Target, a YCII-related domain-containing protein from Blastocystis (possibly one domain of it): MTRSFAQAAKNQKYYILMYDYVEGILEKRTPFRAGHLNLAKELHAKGTMFMIGAYANPPDGATFIFKGDSPAVCDEWLKRDPYLANKLVTDYRIREWCVVPLE

Starting binder, a 124-residue nanobody: QVQLQESGGGLVQAGGSLRLSCAASEHTSSDYNMGWFRQAPGKEREFVAAIPAIPGITYYADSVKGRFTISRDNAKRTQYLQMSSLKPEDTAVYYCAAGGRTDFRLRSGNLAYWGQGTQVTVSS

In silico complex, binder last:
């Protein structure tokens, strides 16, 4: 396999940010949810945030997918997310997500 | 492997101040989340303060807000806890802790690296 083919296949990197939420998140998030979703839309429009979703049954976390070259692509989100600033998130992790192309 | 070494603990009168330091023996990156926890005799270890790798963000337990300040000097691989207006209730062993940039924990159970602790005693 040539290096040029492998480099083309790895042209876009992704990072997954995963949150764990406090108990009672569905009620506690209410005053902050509009700001949280508006920030997500802003970063999506900028091309850095690809997809987000909260878990269900139980609603104890969320996944946020970013496009970028290092885990630092999550930094603007982490600095500005009202959920994090208001202590609704007890823990988070960031992992490189090695996307397999499906033809 | 990161080894953490606390210093600056001791005996201080109520109302006094103390500065704790935590030096890391080695970092492969300046991108560690760092923090302080404390444990008084017969009590569970509790969160005190954290300074994530992300600039401009600090966290404090409600019991220490306005009295304690966490900071870091990445060039020296050292974090600091400046403690002011100390109370007898602040008496505890203080632990410095660190986790990689991609893990941030306010709950103490999953941080990767811990110091051996330094005693702080606040007399009335």
């Amino acid at each position: 396999m040539t290096r040029s083919f492998a480099q083309a296949a790895k042209n876009q990197k992704y990072y997954i940010l995963m949150y764990d939420y406090v108990e009672g998140i569905l009620e506690k998030r209410t005053p902050f949810r509009a700001g949280h979703l508006n920030l997500a839309k802003e970063l999506h429009a900028k091309g850095t945030m690809f997809m987000i979703g909260a878990y269900a049954n139980p609603p104890d976390g969320a996944t946020f997918i970013f496009k970028g070259d290092s885990p630092a692509v999550c930094d603007e989100w982490l600095k500005r997310d009202p959920y994090l600033a208001n202590k609704l998130v007890t823990d988070y992790r960031i992992r490189e997500w090695c996307v397999v192309p499906l033809e | 492997q990161v080894q953490l070494q606390e210093s600056g603990g001791g005996l201080v009168q109520a109302g006094g101040s103390l500065r704790l330091s935590c030096a890391a023996s080695e970092h492969t990156s300046s991108d560690y989340n760092m923090g302080w926890f404390r444990q008084a005799p017969g009590k569970e270890r509790e969160f005190v303060a954290a300074i994530p790798a992300i600039p401009g963000i600090t966290y404090y337990a409600d019991s220490v807000k306005g009295r304690f300040t966490i900071s870091r000097d990445n060039a020296k691989r050292t974090q600091y806890l400046q403690m002011s207006s100390l109370k007898p209730e602040d008496t505890a062993v203080y632990y410095c802790a660190a986790g990689g940039r991609t893990d941030f924990r306010l709950r103490s159970g999953n941080l990767a690296y811990w110091g051996q602790g330094t005693q702080v005693t606040v007399s009335s």

The target site comprised helical residues (Pro71, Ala72, Asp75, Leu78, Lys79, Leu84 and Ala85), strand residues (Asp20 and Thr90 to Ile94) and the loop residues Lys87 and Val89. Numbering ran sequentially along each chain and followed no antibody scheme. Binding was never measured, and all structures and outcomes were computed predictions. Every edit was made in the binder, and each variant was compared with the working design, the best one up to that point.

The first variant carried F104M in CDR3. The starting binder had no reliable pose, so Phe104 had no assignable partners. Introducing F104M left the predicted affinity about the same. Exchanging an aromatic ring for a flexible hydrophobic chain did not settle the pose, and the edit was not kept.

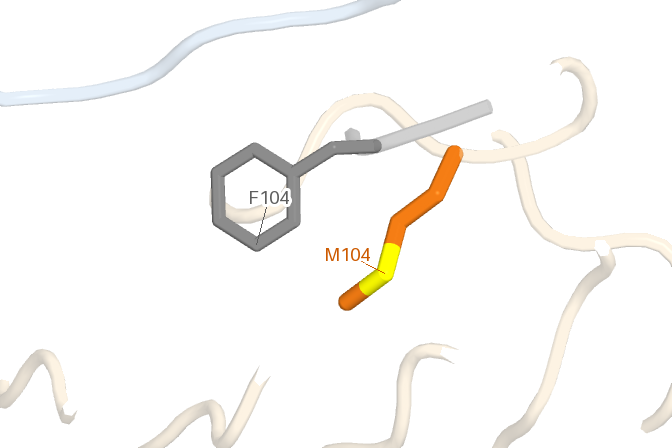
Superposed close-up of F104M, with the old side chain gray and the new one orange; target residues, blue in these views, are too distant to be drawn. Each close-up shows one of several predicted models, with close polar atoms joined by dashes; the text counts only contacts that most of the models share.

R101H and F104D changed two CDR3 residues, again with no defined contacts. The pair seemed unfavorable to predicted binding and was dropped. The pose remained uncertain, leaving no contacts to explain the decline.

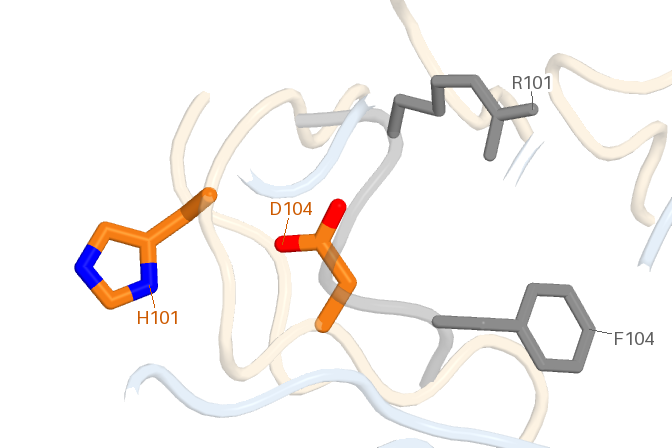
Superposed close-up of R101H and F104D, with no target residue near enough to draw.

P52L in CDR2 was combined with R101Y, D103R and N110S in CDR3, all at positions without established partners. This variant was predicted to associate more readily and became the working design. A defined pose emerged, with binder Leu52 against target Leu84. Binder Tyr101 lay on target Asp75 and Leu78, hydrogen-bonded to Asp75 and the Ala72 backbone, and used its own backbone to bond to target Tyr92. Binder Arg103 rested on target Arg93 despite their like charges, while Ser110 had no steady partner. Leucine and tyrosine plausibly suited the partly hydrophobic helical surface, although no edit could be credited alone.

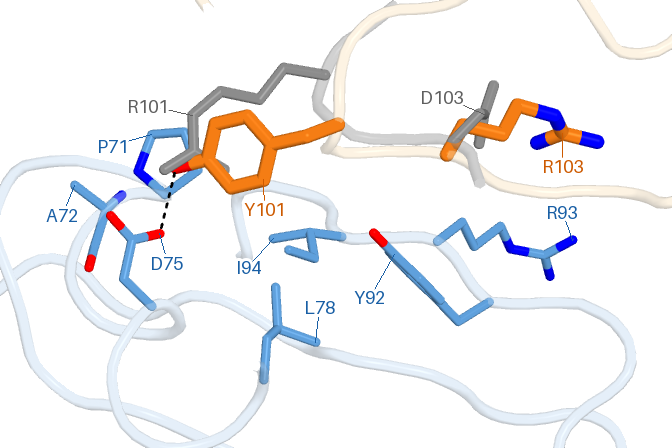
Close-up of R101Y and D103R with target Ala72, Asp75, Leu78, Tyr92 and Arg93.

The next variant combined L52Y, P55I, F104D and R105F. Binder Leu52 and Pro55 had both touched target Leu84, and Pro55 also met Lys79. Binder Phe104 had lain along target Thr90 to Tyr92, pairing backbones with Tyr92, and Arg105 had formed a salt bridge with target Asp91. Introducing these edits lowered the predicted affinity sharply, and they were discarded. No dependable pose remained. Replacing a packed ring with a carboxylate beside target Asp91 was one possible cause among several.

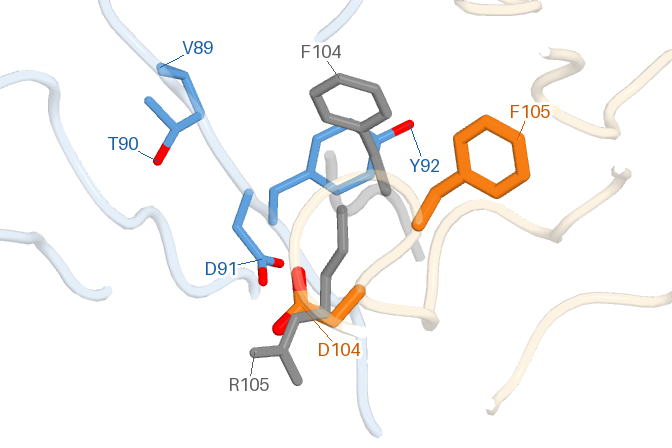
Superposed close-up of F104D and R105F with target Val89, Thr90, Asp91 and Tyr92.

P55I was then tested alone, replacing the proline that sat against target Lys79 and Leu84. In the working design it appeared unfavorable to modelled binding and was not retained. The pose again became uncertain. Since isoleucine is also hydrophobic, the result suggested that proline contributed through its compact shape or its restraint of the CDR2 backbone.

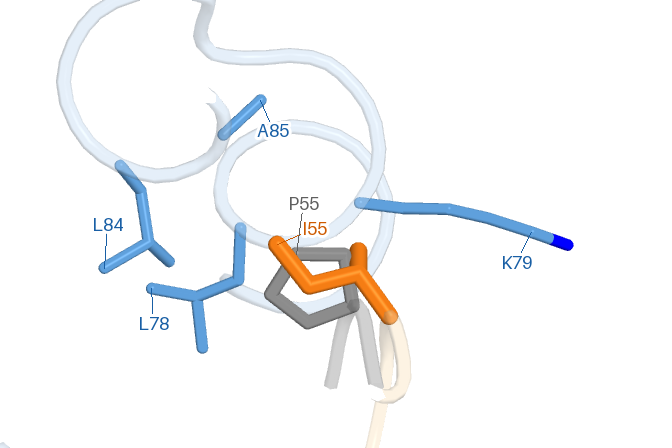
Close-up of P55I with target Leu78, Lys79, Leu84 and Ala85.

Y59D replaced a CDR2 tyrosine that lay against target Lys87 and hydrogen-bonded to the target Val89 backbone. The variant was predicted to associate far less readily and was rejected. It had no reliable pose. Aspartate probably could neither cover the lysine's aliphatic stem nor reach the backbone, and any attraction to the lysine's charge apparently did not compensate.

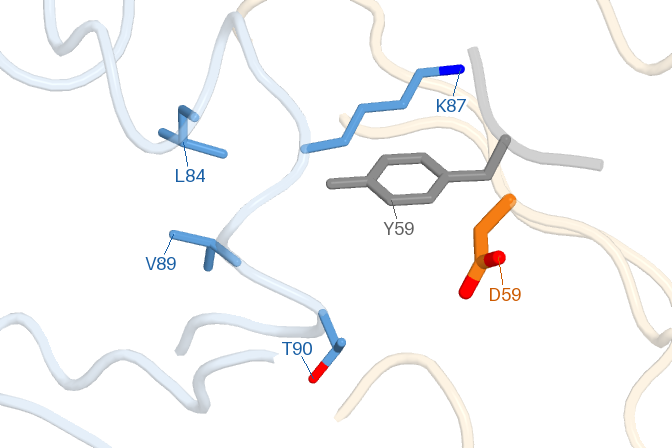
Close-up of Y59D with target Leu84, Lys87, Val89 and Thr90.

L52K and T58W altered the leucine contacting target Leu84 and a threonine whose backbone bonded to target Lys87. Introducing them greatly reduced the predicted affinity, so neither was kept. The binder lost its defined placement. A charge against Leu84, a bulky indole in CDR2, or both could have been responsible.

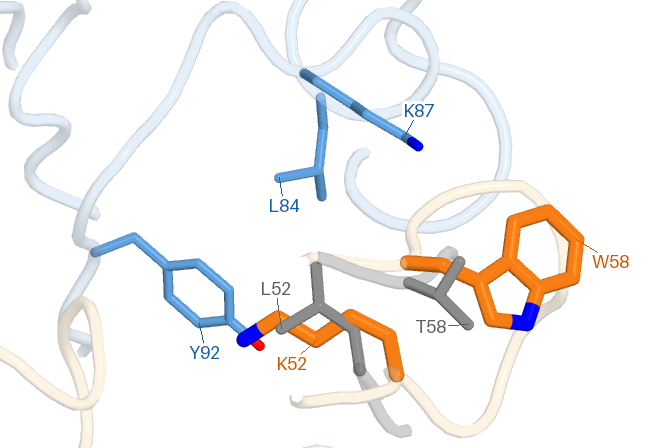
Superposed close-up of L52K and T58W with target Leu84, Lys87 and Tyr92.

T28N changed a CDR1 residue with no steady contact, and the accompanying R105G removed a salt bridge to target Asp91. Together they seemed favorable to predicted binding and entered the working design. Binder Asn28 made no steady contact, and Gly105 only grazed target Asp91 to Arg93. Binder Asn33 gained hydrogen bonds to target Asp91 and the Tyr92 backbone and also packed against Tyr92, while Leu52, Pro55 and Ile57 lost contacts with target Leu84, Lys79 and Ala85, respectively. Glycine may have let CDR3 settle differently along the strand. That salt bridge, at least, was dispensable.

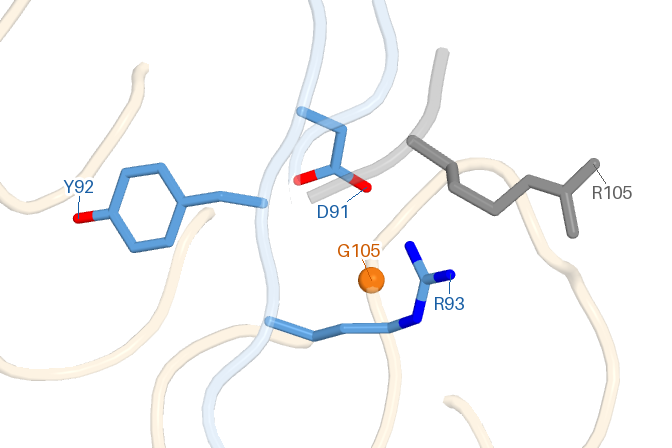
Superposed close-up of R105G with target Asp91, Tyr92 and Arg93.

L111W enlarged a CDR3 residue that had no steady target partner. The variant was predicted to associate more readily and was carried forward. Trp111 had no such partner either. However, binder Leu52 and Pro55 regained target Leu84 and Lys79, and Tyr101 packed against target Ala72, while Asn33 lost its recent contacts. The effect was presumably indirect, perhaps through support of CDR3 within the binder.

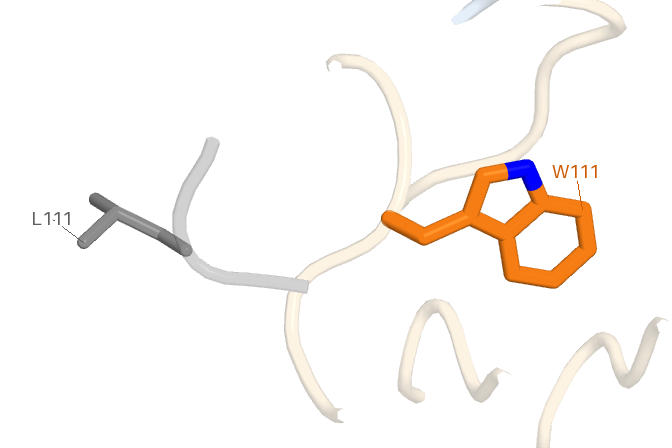
Superposed close-up of L111W, with no target residue near enough to draw.

I54S was paired with L106K. Binder Ile54 had nestled among target Asp75, Leu78 and Lys79, and Leu106 had packed and paired backbones with target Thr90. Introducing the pair lowered the predicted affinity steeply, and it was abandoned. No reliable pose was found. Both edits made a hydrophobic contact residue polar, a likely cost that could not be divided between them.

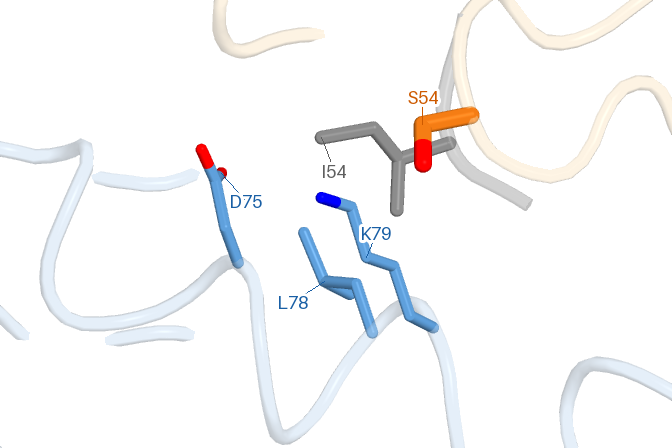
Close-up of I54S with target Asp75, Leu78 and Lys79.

R103D and S110H replaced an arginine that by then only brushed target Tyr92 and Arg93, and a serine that now hydrogen-bonded to target Asp91. They appeared unfavorable to modelled binding and were not adopted. Binder Asp103 formed a salt bridge with target Arg95, and His110 leaned on target Arg93. Binder Tyr59 and Tyr101 gained hydrogen bonds to target Val89 and Tyr92, but Pro55 left target Lys79. Losing the serine's bond may have mattered, though the contacts did not clearly explain the decline.

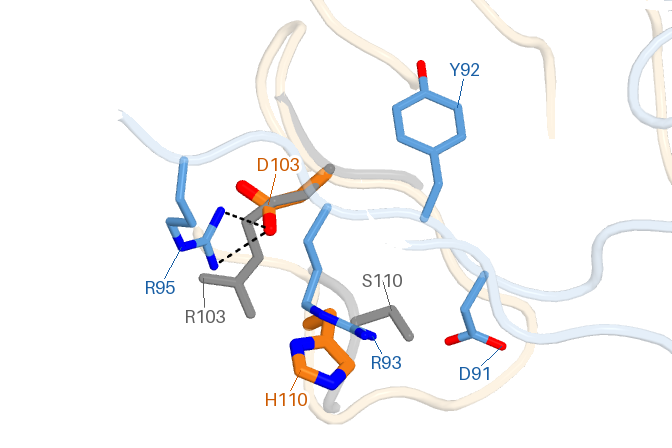
Close-up of R103D and S110H with target Asp91, Tyr92, Arg93 and Arg95.

Y101R, R103D, R107S and S110D were made together. Binder Tyr101 had covered target Pro71, Ala72 and Asp75, bonding to Asp75, while Arg103 had made only glancing contact. Binder Arg107 had formed salt bridges with target Asp20 and Asp91, and Ser110 had bonded to Asp91. The variant was predicted to associate much less readily and was set aside. Its pose was undefined. Besides removing the tyrosine ring, the edits took a positive charge from the target's acidic pair and added a negative one nearby, probably a poor match.

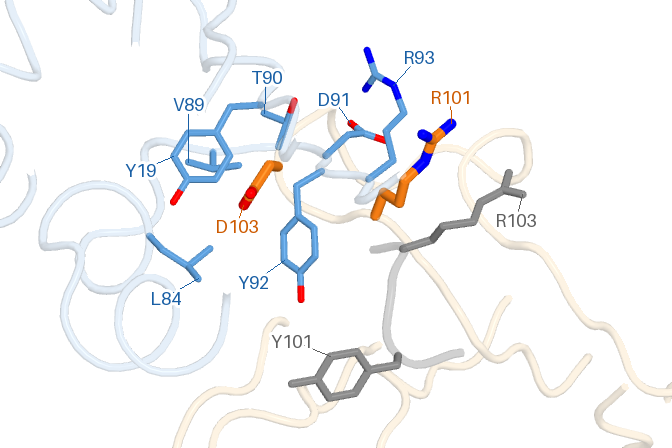
Superposed close-up of Y101R and R103D with target Tyr19, Leu84 and Val89 to Arg93.

M34L changed a CDR1 methionine with no steady target contact. Introducing it raised the predicted affinity, and it joined the working design. Leu34 also lacked a target partner, and binder Tyr101 lost its contacts with target Ala72 and Asp75, so the interface did not account for the gain. This position usually faces the nanobody core, where leucine may have packed better.

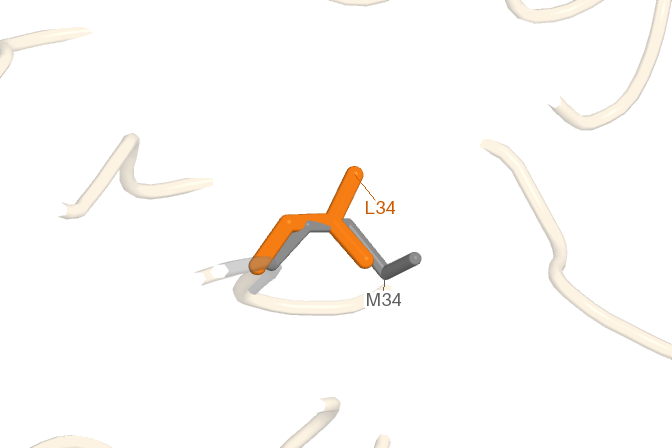
Close-up of M34L, with no target residue near enough to draw.

T58V exchanged a hydroxyl for a methyl group on the residue whose backbone bonded to target Lys87. It seemed strongly unfavorable to predicted binding and was not kept. Val58 had no steady contact, and binder Leu52 and Phe104 lost their packing against target Leu84 and Asp91, respectively. Because valine has the same backbone groups, the hydroxyl may have helped hold CDR2 in position.

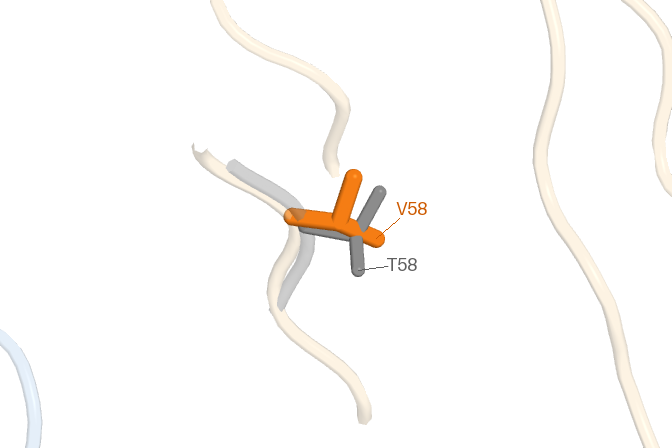
Superposed close-up of T58V, with no target residue near enough to draw.

R107H replaced the arginine that bridged target Asp20 and Asp91. The variant was predicted to associate less readily and was dropped. His107 made no lasting contact, although binder Tyr101 gained a hydrogen bond to the target Ala72 backbone. Shorter and mostly neutral, histidine probably lacked the reach and charge to engage the two carboxylates.

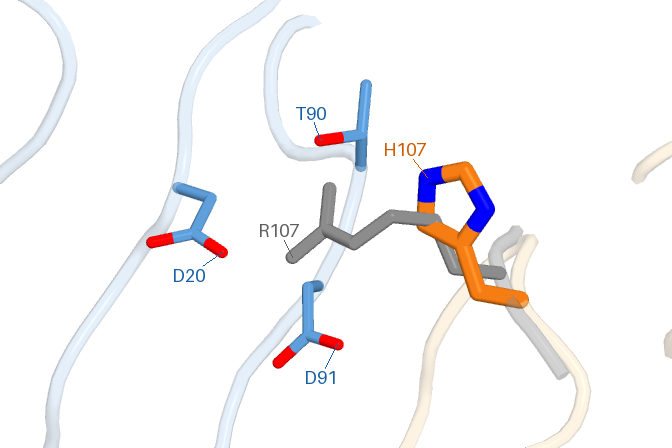
Close-up of R107H with target Asp20, Thr90 and Asp91.

Another variant combined L52Q, I57T, T102K and R107K. Binder Leu52 and Ile57 had contacted target Leu84 and Ala85, Thr102 had packed against target Pro71 and Ile94, and Arg107 had engaged the acidic pair. Introducing these edits lowered the predicted affinity markedly, and none was retained. Gln52 merely skimmed the target, Thr57 and Lys107 had no steady partners, and Lys102 kept only the backbone bond to target Ile94. Binder Arg103 gained a salt bridge to target Asp91 and lay near Arg93, while Phe104 slipped off target Thr90 and Asp91. Lost nonpolar packing probably contributed, and here a positive charge alone did not preserve the contacts of position 107.

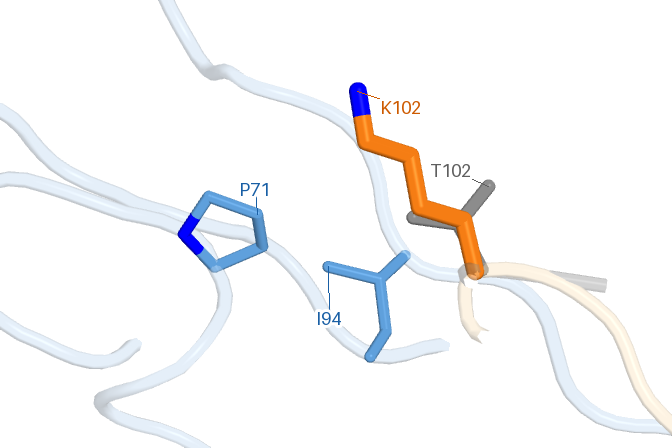
Close-up of T102K with target Pro71 and Ile94.

L52I, G105R, L106V and S110D followed. Binder Leu52 had touched target Leu84, Gly105 had grazed target Thr90 and Asp91, Leu106 had packed and paired backbones with Thr90, and Ser110 had bonded to Asp91. The combination appeared highly unfavorable to modelled binding and was discarded. No dependable pose survived. Branching next to the backbone at 52 and 106, renewed bulk at 105 and a carboxylate facing target Asp91 were all possible causes.

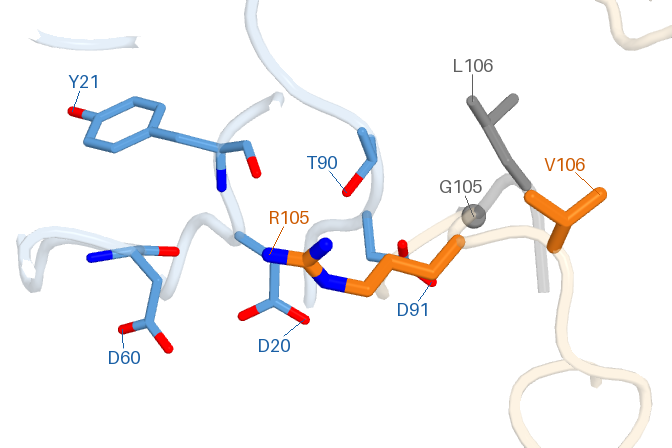
Superposed close-up of G105R and L106V with target Asp20, Tyr21, Asp60, Thr90 and Asp91.

I54L and G99V changed the isoleucine set among target Asp75, Leu78 and Lys79, and a CDR3 glycine with no steady contact. The variant was predicted to associate more readily and became the working design. Leu54 kept the same partners, and Val99 had none. Binder Tyr101 recovered its hydrogen bond to target Asp75 and its packing on Asp75 and Leu78, while Phe104 lost contact with target Asp91. Leucine may have fitted the helix better, or valine may have stiffened CDR3; the two were not tested separately.

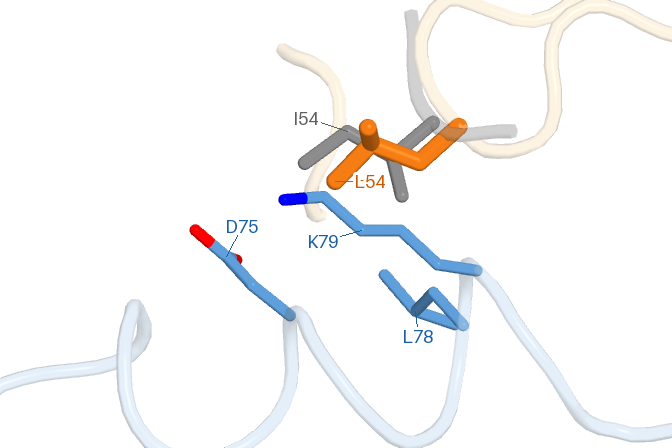
Close-up of I54L with target Asp75, Leu78 and Lys79.

That variant was the best overall, with a confidently modelled interface and far stronger predicted binding than the starting nanobody. It carried T28N, M34L, P52L, I54L, G99V, R101Y, D103R, R105G, N110S and L111W.

Final binder: QVQLQESGGGLVQAGGSLRLSCAASEHNSSDYNLGWFRQAPGKEREFVAAILALPGITYYADSVKGRFTISRDNAKRTQYLQMSSLKPEDTAVYYCAAVGYTRFGLRSGSWAYWGQGTQVTVSS

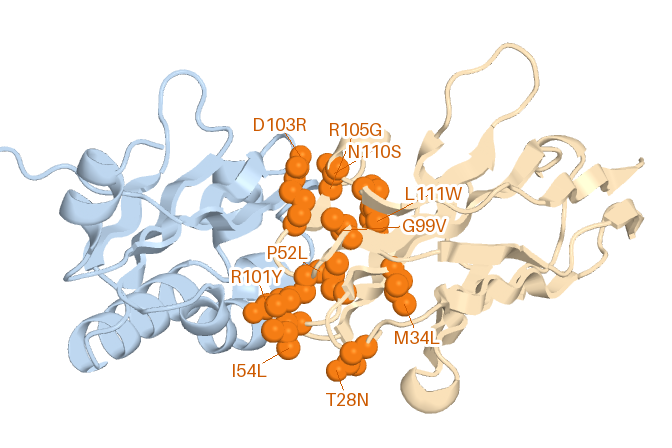
The final complex, with the target pale blue, the binder pale orange and side chains that differ from the start as orange spheres.

On the target's helices, the predictions favored nonpolar binder side chains: Leu52, Leu54, Pro55 and Ile57 over target Leu78, Lys79, Leu84 and Ala85, with Tyr101 adding a ring and a hydrogen bond at target Asp75. At target Lys87 and Val89 they favored binder Thr58 and Tyr59. Along the strand, binder Thr102, Phe104 and Leu106 packed and paired backbones with target Ile94, Tyr92 and Thr90, respectively, while Asn33 bonded to target Tyr92 and Arg103 lay on target Arg93. Target Asp91 was best met by a long cationic arginine at binder position 107 and a small hydrogen-bonding serine at 110.

Single edits supported keeping binder Pro55, Thr58, Tyr59 and Arg107, and favored Leu34 and Trp111 although neither steadily contacted the target. Combined edits argued less directly for glycine at 105, and against polar replacements at 52, 54, 57, 102 and 106 or aspartate at 103, 104 and 110. Overall, the predictions favored preserving nonpolar packing and backbone pairing over exchanging them for charge, and avoiding acidic side chains near target Asp20 and Asp91.